A nanobody against a tryptophan-bearing loop of KduD

The most distinctive residue of this site on 2-deoxy-D-gluconate 3-dehydrogenase (KduD) was a tryptophan, set in a loop between acidic residues and a lysine. Near it lay a short strand and a helix with a largely nonpolar face. All structures and effects on binding described here were computed with a model, and none was measured.

Target sequence: MLWLEDEWKCWKKFGRIDILVNCAGINIPKPAEEYPLEDWNKVMDANVTGVFLVCREVGKVMIKQNGGKIINVSSVRSSYGMPKNYIAYCSSKAAVNMITKQLACEWAKYNILVNAIAPTVIATPLTAHIMKDPELSKTMKSRILLGRWGYPDDLIGAVVFFASDASNFVTGQILYIDGGVTSWA

Starting nanobody: QVQLQESGGGLVQAGGSLRLSCTVSGRLLSNSALGWFRQAAGKGREFVAAMRWLDGKTYHTDSVKGRFTISKDSAKNTMYLQMNSLKPEDTAVYYCAHLLKGMTGSGGLIPINWGQGTQVTVSS

The predicted pose of the binder on its target:
């Protein structure tokens, strides 16, 4: 539940931001040949523009302090399509990967490390519709070598790794937390 | 590209009321909140209230709870702050802000754009 908290905490007057976890994301599934520009813009606004703008504003603070760590939330869909109507979502998550890499390049001189985690399906209220559809559930789970859905707890280790001194030589990386989905065809 | 324009500030006696407006022009991001911050002379900006644009969920700082009400008119792309029972300590420049979710150690709302501010002065 760390990544899907509905409670928005207000900005407080503090001089430092050491860690950002940037977990915005929506999906509007529709056939590519009928995909309304309006819905495309909503997905790109939330998943790409929003991620960049938060990185930009937090990055201004981290630049002044000569340090910080940013963890963007991508997806296995950033690198692999599927036979579902996810044209905007997949495109947006690929863009998150490049935002991650490019900011790592530009901000290394400020000791700002920028990485991403790329999960497969994580069992949450937002993905409950997948679990309730027997055919979709069987298809998606069959791709996971570990034979189960991910859970929010499966992401904690990667977040702690990227947020801690254990990763001070790691930047520009996309870590797939996917039970093996992206390791085979 | 989003522009925020505040209005409605002014001078008011203690115990009085004001309504601030924030008109949004340009494309508001689909996962946004809008909020009010204030800055008293010699102090940093502090959060006052925010509204999640999609579902209208609202948040208020404790010191204004029960006295200030945030609302919106979606047709006019306008957010309001109704300020009642005003006190001299409410004197500040009030800023409208476009907010996105970003999890940090100190909070989860990141201002990505600001209005120019409107002065509210509460006299005794």
């Amino acid at each position: 539940m760390l990544w899907l908290e509905d409670e928005w905490k207000c900005w407080k007057k503090f001089g430092r931001i050491d860690i950002l976890v940037n977990c915005a994301g929506i999906n509007i599934p529709k056939p590519a040949e009928e995909y309304p520009l309006e819905d495309w813009n909503k997905v790109m606004d939330a998943n790409v523009t929003g991620v960049f703008l938060v990185c930009r504003e937090v990055g201004k603070v981290m630049i002044k302090q000569n340090g910080g760590k940013i963890i963007n939330v991508s997806s296995v869909r950033s690198s692999y399509g599927m036979p579902k109507n996810y044209i905007a979502y997949c495109s947006s998550k690929a863009a998150v990967n490049m935002i991650t890499k490019q900011l790592a390049c530009e901000w290394a001189k400020y000791n700002i490390l920028v990485n991403a985690i790329a999960p497969t399906v994580i069992a949450t209220p937002l993905t409950a519709h997948i679990m309730k559809d027997p055919e979709l559930s069987k298809t998606m789970k069959s791709r996971i070598l570990l034979g189960r859905w991910g859970y929010p707890d499966d992401l904690i280790g990667a977040v702690v790794f990227f947020a801690s001194d254990a990763s001070n030589f790691v930047t520009g990386q996309i870590l797939y937390i996917d039970g093996g989905v992206t390791s085979w065809a | 590209q989003v522009q925020l324009q505040e209005s409605g500030g002014g001078l008011v006696q203690a115990g009085g009321s004001l309504r601030l407006s924030c008109t949004v022009s340009g494309r508001l991001l689909s996962n946004s909140a809008l909020g009010w911050f204030r800055q008293a002379a010699g102090k940093g900006r502090e959060f006052v209230a925010a509204m999640r644009w999609l579902d209208g969920k609202t948040y208020h700082t404790d010191s204004v709870k029960g006295r200030f009400t945030i609302s919106k008119d979606s047709a006019k792309n306008t957010m309001y702050l109704q300020m009642n029972s005003l006190k001299p300590e409410d004197t500040a420049v009030y800023y409208c802000a476009h907010l996105l979710k970003g999890m940090t150690g100190s909070g989860g709302l990141i201002p990505i754009n600001w209005g120019q501010g409107t002065q509210v002065t509460v006299s005794s």

Residues are numbered sequentially along each chain, without an antibody numbering scheme. In the starting complex that tryptophan, target W8, was surrounded by binder A33, R52, Y59, K101 and L109. CDR3 made backbone hydrogen bonds with target K9 in the loop and V21 in the strand, and laid its L100, I110 and I112 against the helix. CDR1 met the same helix, where its R27 formed a salt bridge with target D45. Each mutant was built on the best design so far, the incumbent, and compared with it.

The edit G102->Y, in CDR3, was predicted to be severely damaging. The glycine had only grazed target L20, V21 and V54, where strand meets helix. The tyrosine packed against target E7 and L20 and hydrogen-bonded to E7, but the binder shifted and its I110 came off target V58. The ring probably needed more room than the original pose allowed, and its new contacts did not repay the displacement.

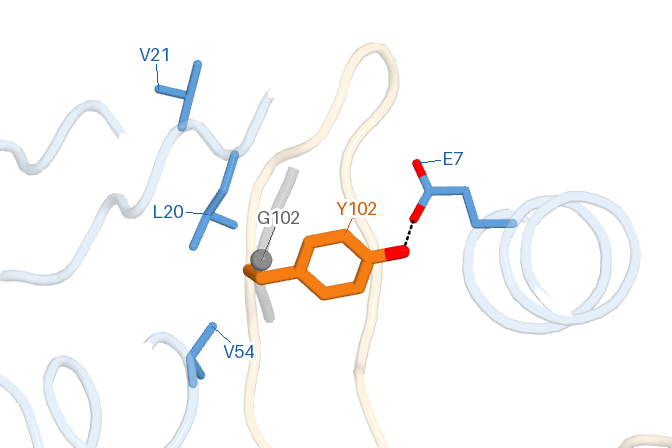
Binder G102->Y beside target E7, L20, V21 and V54, with the old side chain in gray, the new one in orange and target residues in blue. Each close-up shows one of several predicted models, with close polar atoms joined by dashes; the discussion ignores those that don't recur across predictions.

Next door in CDR3, M103->L was predicted to be tolerated, with no real change, so the starting design stayed the incumbent. Leucine kept the backbone hydrogen bond with target V21 and the packing on target C23, giving up only the methionine's packing on V21. With the main chain still paired to the strand, either nonpolar side chain apparently served.

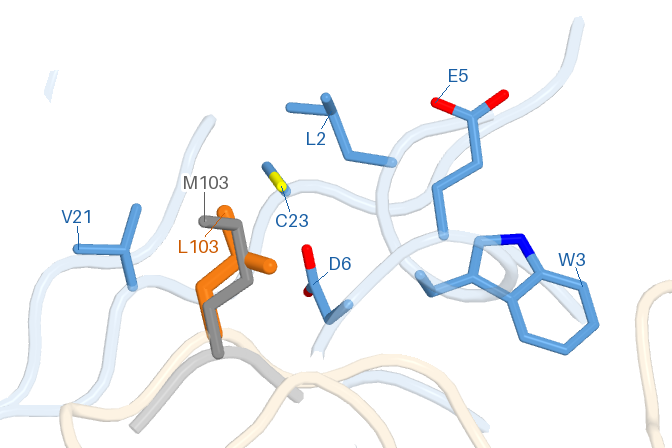
Binder M103->L among target L2, W3, E5, D6, V21 and C23.

Changing both positions, as G102->Y/M103->V, made the nanobody far less likely to bind, by the model. The tyrosine again lay against target L20. Valine preserved the backbone bond to target V21 but lost the packing on V21 and C23, and binder T104 left target I17. Since the tyrosine had been so costly alone, it could account for this result, and the valine's share remained unknown.

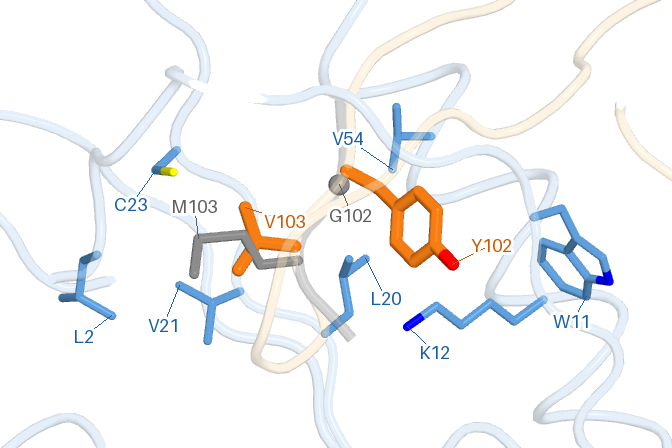
Binder G102->Y/M103->V with nearby target residues, including L20, V21, C23 and V54.

Y59->H/G108->D, pairing a CDR2 edit with one in CDR3, was predicted to be advantageous and became the incumbent. Histidine packed on target W8, as the tyrosine had, and also on C10. Aspartate retained the glycine's backbone pairing with target K9, added a hydrogen bond to that residue's backbone and packed against it. Further hydrogen bonds appeared from binder G105 to target K9, binder L109 to target W11, and framework R45 to target F14. The target loop seemed more securely held, although this mutant alone could not show which edit was responsible.

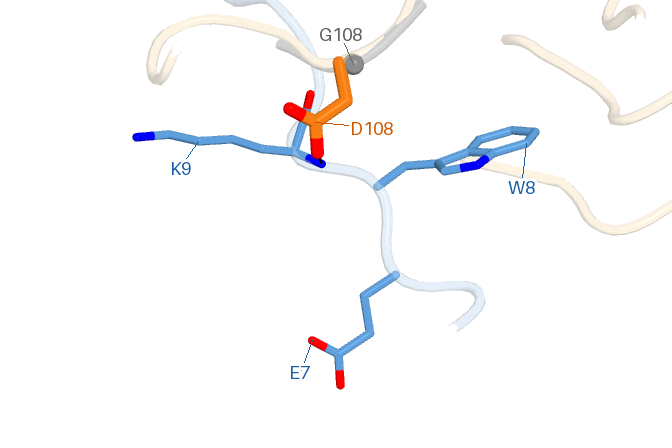
Binder G108->D next to target E7, W8 and K9.

By the model, R52->Y/P111->R was less likely to bind than this new incumbent. In CDR2, R52 had been forming a salt bridge with target D6 while packing on W8, and tyrosine kept only the packing. In CDR3, arginine exchanged the proline's contact with target F14 for a salt bridge to target E57, and framework contacts with target W11 and F14 also went. A new ion pair on the helix apparently did not make up for a looser hold on the loop, though either edit could have caused the loss.

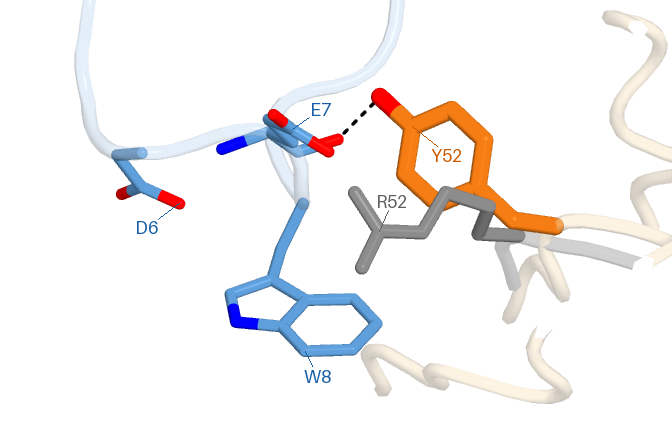
Binder R52->Y alongside target D6, E7 and W8.

D108->N in CDR3 was predicted to be neutral, and the aspartate was carried forward. Asparagine kept the backbone pairing with target K9 but lost the additional hydrogen bond and the packing there. Binder P111 gained a contact with target W11 as binder S106 lost its own. Because asparagine is an uncharged residue of nearly the same shape, the result suggested that neither the negative charge nor that extra bond was essential.

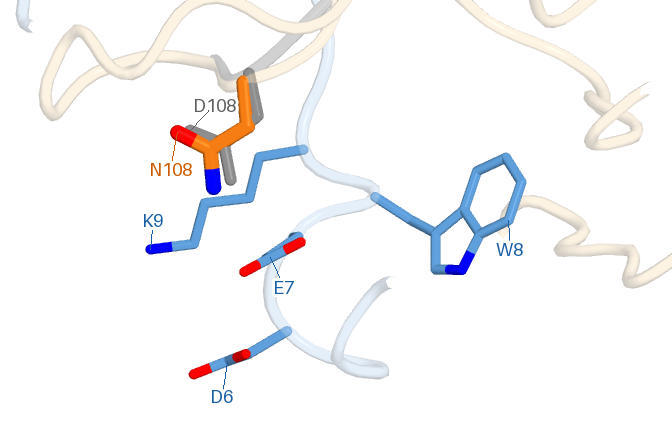
Binder D108->N near target D6, E7, W8 and K9.

The prediction for H59->F/S106->Y was that it would be damaging. Phenylalanine in CDR2 stayed on target W8 but lost the histidine's contact with C10. In CDR3 the serine had rested on target W11, whereas the tyrosine packed on target R16 and I17 and made hydrogen bonds with the backbone of K12 and R16. Meanwhile the bonds from binder R45 to target F14 and from binder G105 to target K9 disappeared. Those same bonds had gone without penalty in the asparagine mutant, so the contacts offered no clear explanation.

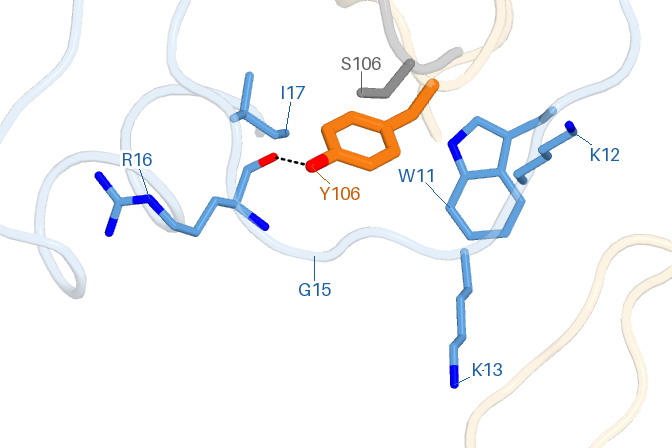
Binder S106->Y with target W11, K12, K13, G15, R16 and I17.

H59->Y, which returned that CDR2 position to its original residue, made binding more likely, by the model. Tyrosine kept the packing on target W8 and C10 and added a hydrogen bond to the W8 backbone. Around it, binder A33 packed on W8, binder R52 bonded to the backbone of target D6, and binder K57 formed a salt bridge with target E7. A ring tipped with a hydroxyl seemed well suited to a loop offering both nonpolar surface and accessible backbone. This mutant became the incumbent, and since it differed from the start only by G108->D, the gain over the start could now be assigned to the aspartate.

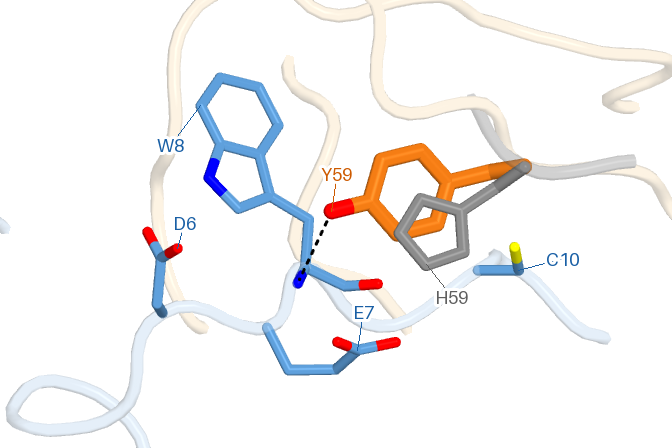
Binder H59->Y facing target D6, E7, W8 and C10.

With D108->Y in CDR3, the nanobody was far less likely to bind, by the model. Tyrosine kept the backbone pairing with target K9 and packed on E7 and K9, but lost the aspartate's extra hydrogen bond and its contact with target W8. Binder A33 also left W8, and framework F37 moved from target W11 and F14 to C10. Given that asparagine had been tolerated, bulk was a more plausible cause than loss of charge.

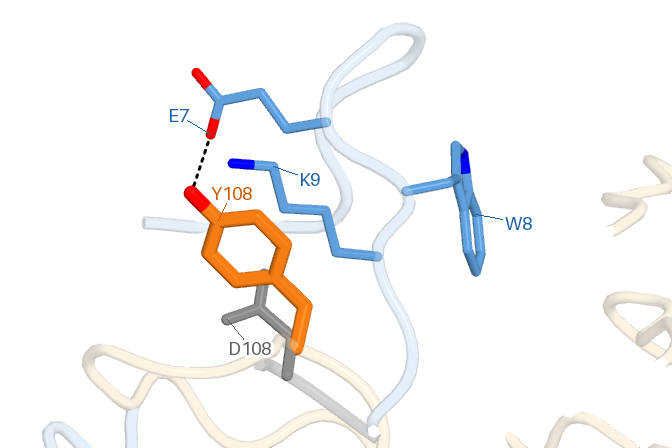
Binder D108->Y beside target E7, W8 and K9.

S30->G/L100->F, in CDR1 and CDR3, was predicted to be strongly damaging. Position 30 made only glancing contact with the helix before and after. The leucine had sat on target G50 and V54, and phenylalanine extended that patch to A24 and A46. However, binder Y59 lost its hydrogen bond to target W8, and binder F37 and I110 came away from target W11. The larger ring may have levered the binder off the loop, although added flexibility from the glycine could not be excluded.

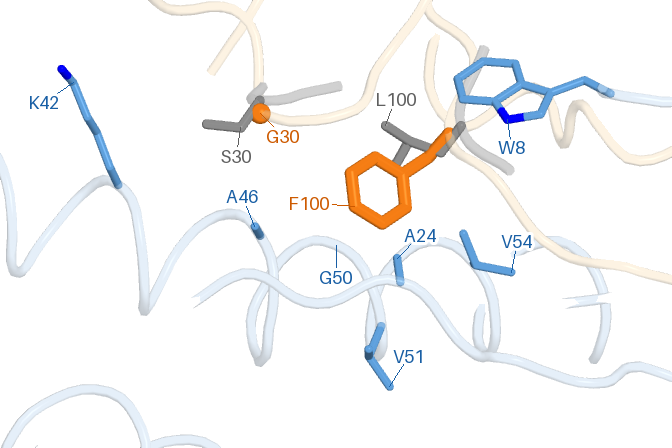
Binder S30->G/L100->F amid target residues including A24, K42, A46, G50 and V54.

The mutant L29->V/K101->M was much less likely to bind, by the model. In the incumbent, L29 of CDR1 packed on target D45 and T49, while K101 of CDR3 lay against target W8 and hydrogen-bonded to the E5 backbone. The mutant could not be placed reliably, so its contacts were unknown. Methionine lacks the lysine's hydrogen-bonding amino group, and valine has less reach than leucine, and either difference might have mattered.

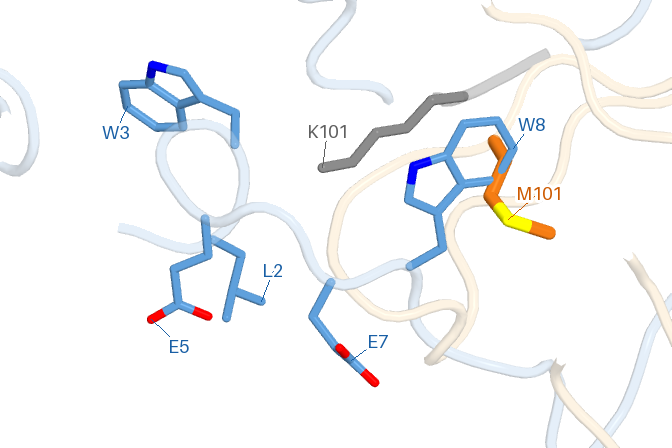
Binder K101->M, laid onto the earlier design's pose, with target L2, W3, E5, E7 and W8.

Two CDR2 edits, K57->V/Y59->K, were together predicted to be damaging. Valine traded the salt bridge with target E7 for packing on W8. Lysine at 59 still lay against target W8 but lacked the tyrosine's hydrogen bond to its backbone and the contact with C10. Both edits thus removed a polar link to the loop, which may explain the loss, though their effects could not be separated.

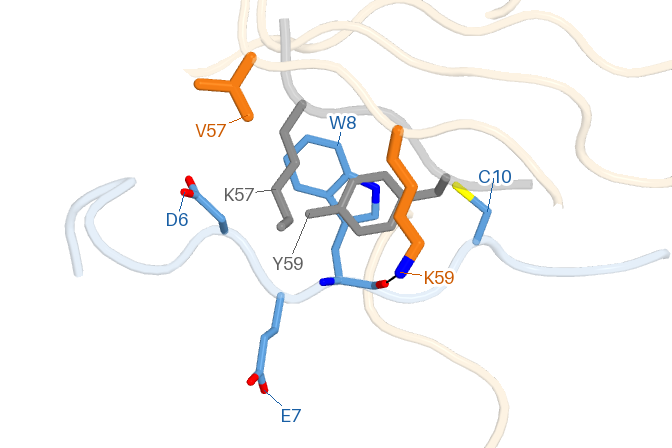
Binder K57->V/Y59->K beside target D6, E7, W8 and C10.

L99->F in CDR3 was predicted to be highly damaging. The leucine had only brushed target W8, and phenylalanine found no consistent partner on the target. Even so, binder Y59 lost its bond to W8, binder F37 left target F14, and binder T104 left target W11. The effect was presumably indirect, perhaps because this side chain helped set the shape of CDR3.

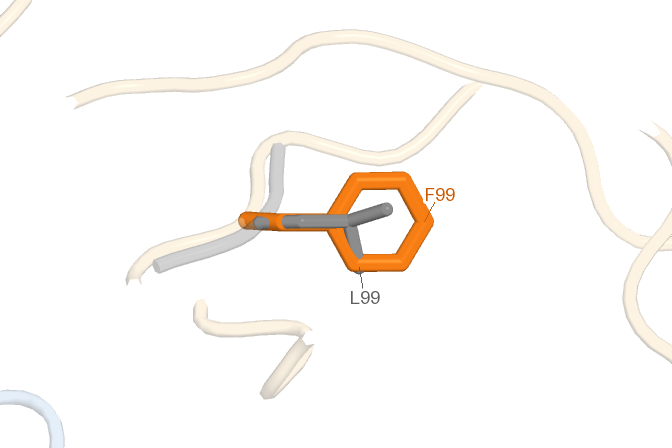
Binder L99->F, with no target residue near enough to be drawn.

K101->L/D108->E, both in CDR3, left the nanobody far less likely to bind, by the model. The lysine had held target E5 and W8, and the aspartate W8 and K9, but no dependable complex emerged to show what replaced those contacts. Leucine, like methionine earlier, removed the amino group at 101, which hinted that it mattered. Glutamate kept the charge at 108 but might have been too long, and neither edit was tested alone.

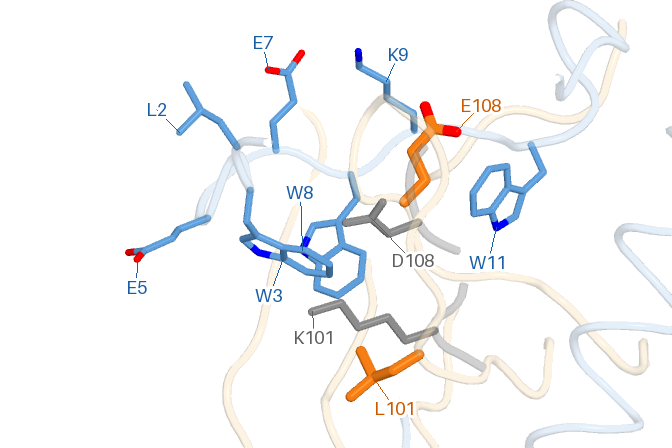
Binder K101->L/D108->E with target residues including E5, E7, W8, K9 and W11.

For L100->E/G102->D, also in CDR3, the predicted effect was severely damaging. The leucine had covered target G50 and V54, with the glycine close to L20, V21 and V54. The mutant's position on the target was too uncertain to read contacts from. Two carboxylates would probably have been costly to bury against so nonpolar a surface.

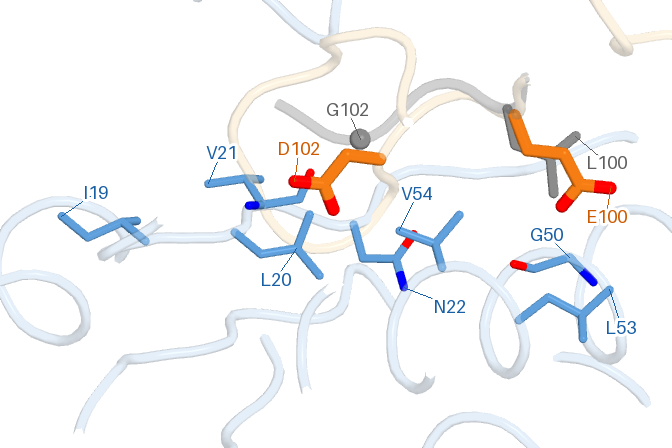
Binder L100->E/G102->D, laid onto the earlier design's pose, with target residues including L20, V21, G50, L53 and V54.

The best design overall was the incumbent left by H59->Y. It differed from the start only by G108->D, yet by the model it was far more likely to bind, and its interface was predicted with confidence.

Final nanobody: QVQLQESGGGLVQAGGSLRLSCTVSGRLLSNSALGWFRQAAGKGREFVAAMRWLDGKTYHTDSVKGRFTISKDSAKNTMYLQMNSLKPEDTAVYYCAHLLKGMTGSGDLIPINWGQGTQVTVSS

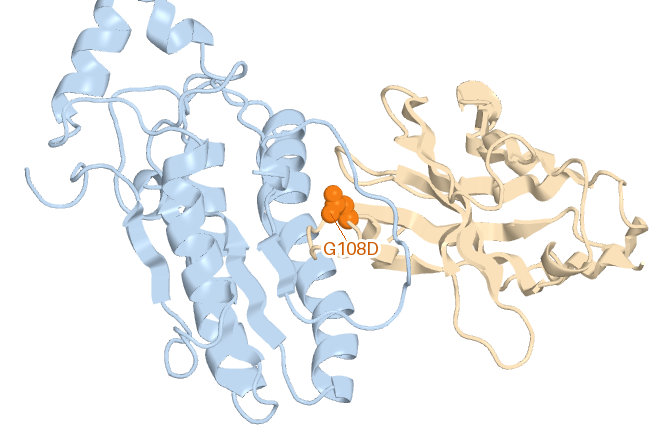
The whole final complex, with the target in pale blue, the binder in pale orange and the side chain from G108->D as orange spheres.

The predictions favored a binder that enclosed target W8 and hydrogen-bonded to the loop backbone around it. Binder position 108 did best with a short polar side chain beside target K9, aspartate or about equally asparagine, and position 59 with tyrosine on target W8 and C10. Basic residues at binder 52, 57 and 101 suited the acidic stretch from target E5 to E7, although each was changed only in a double mutant. Along the strand and helix, the favored pattern was glycine at binder 102, methionine or leucine at 103, and leucine at 100, supported by the unedited I110 and I112. The predictions argued against aromatic rings at binder 99, 102 and 108, and probably 100, and against acidic residues facing the nonpolar patch around target V54. New contacts elsewhere generally did not compensate for a disturbed hold on the tryptophan loop.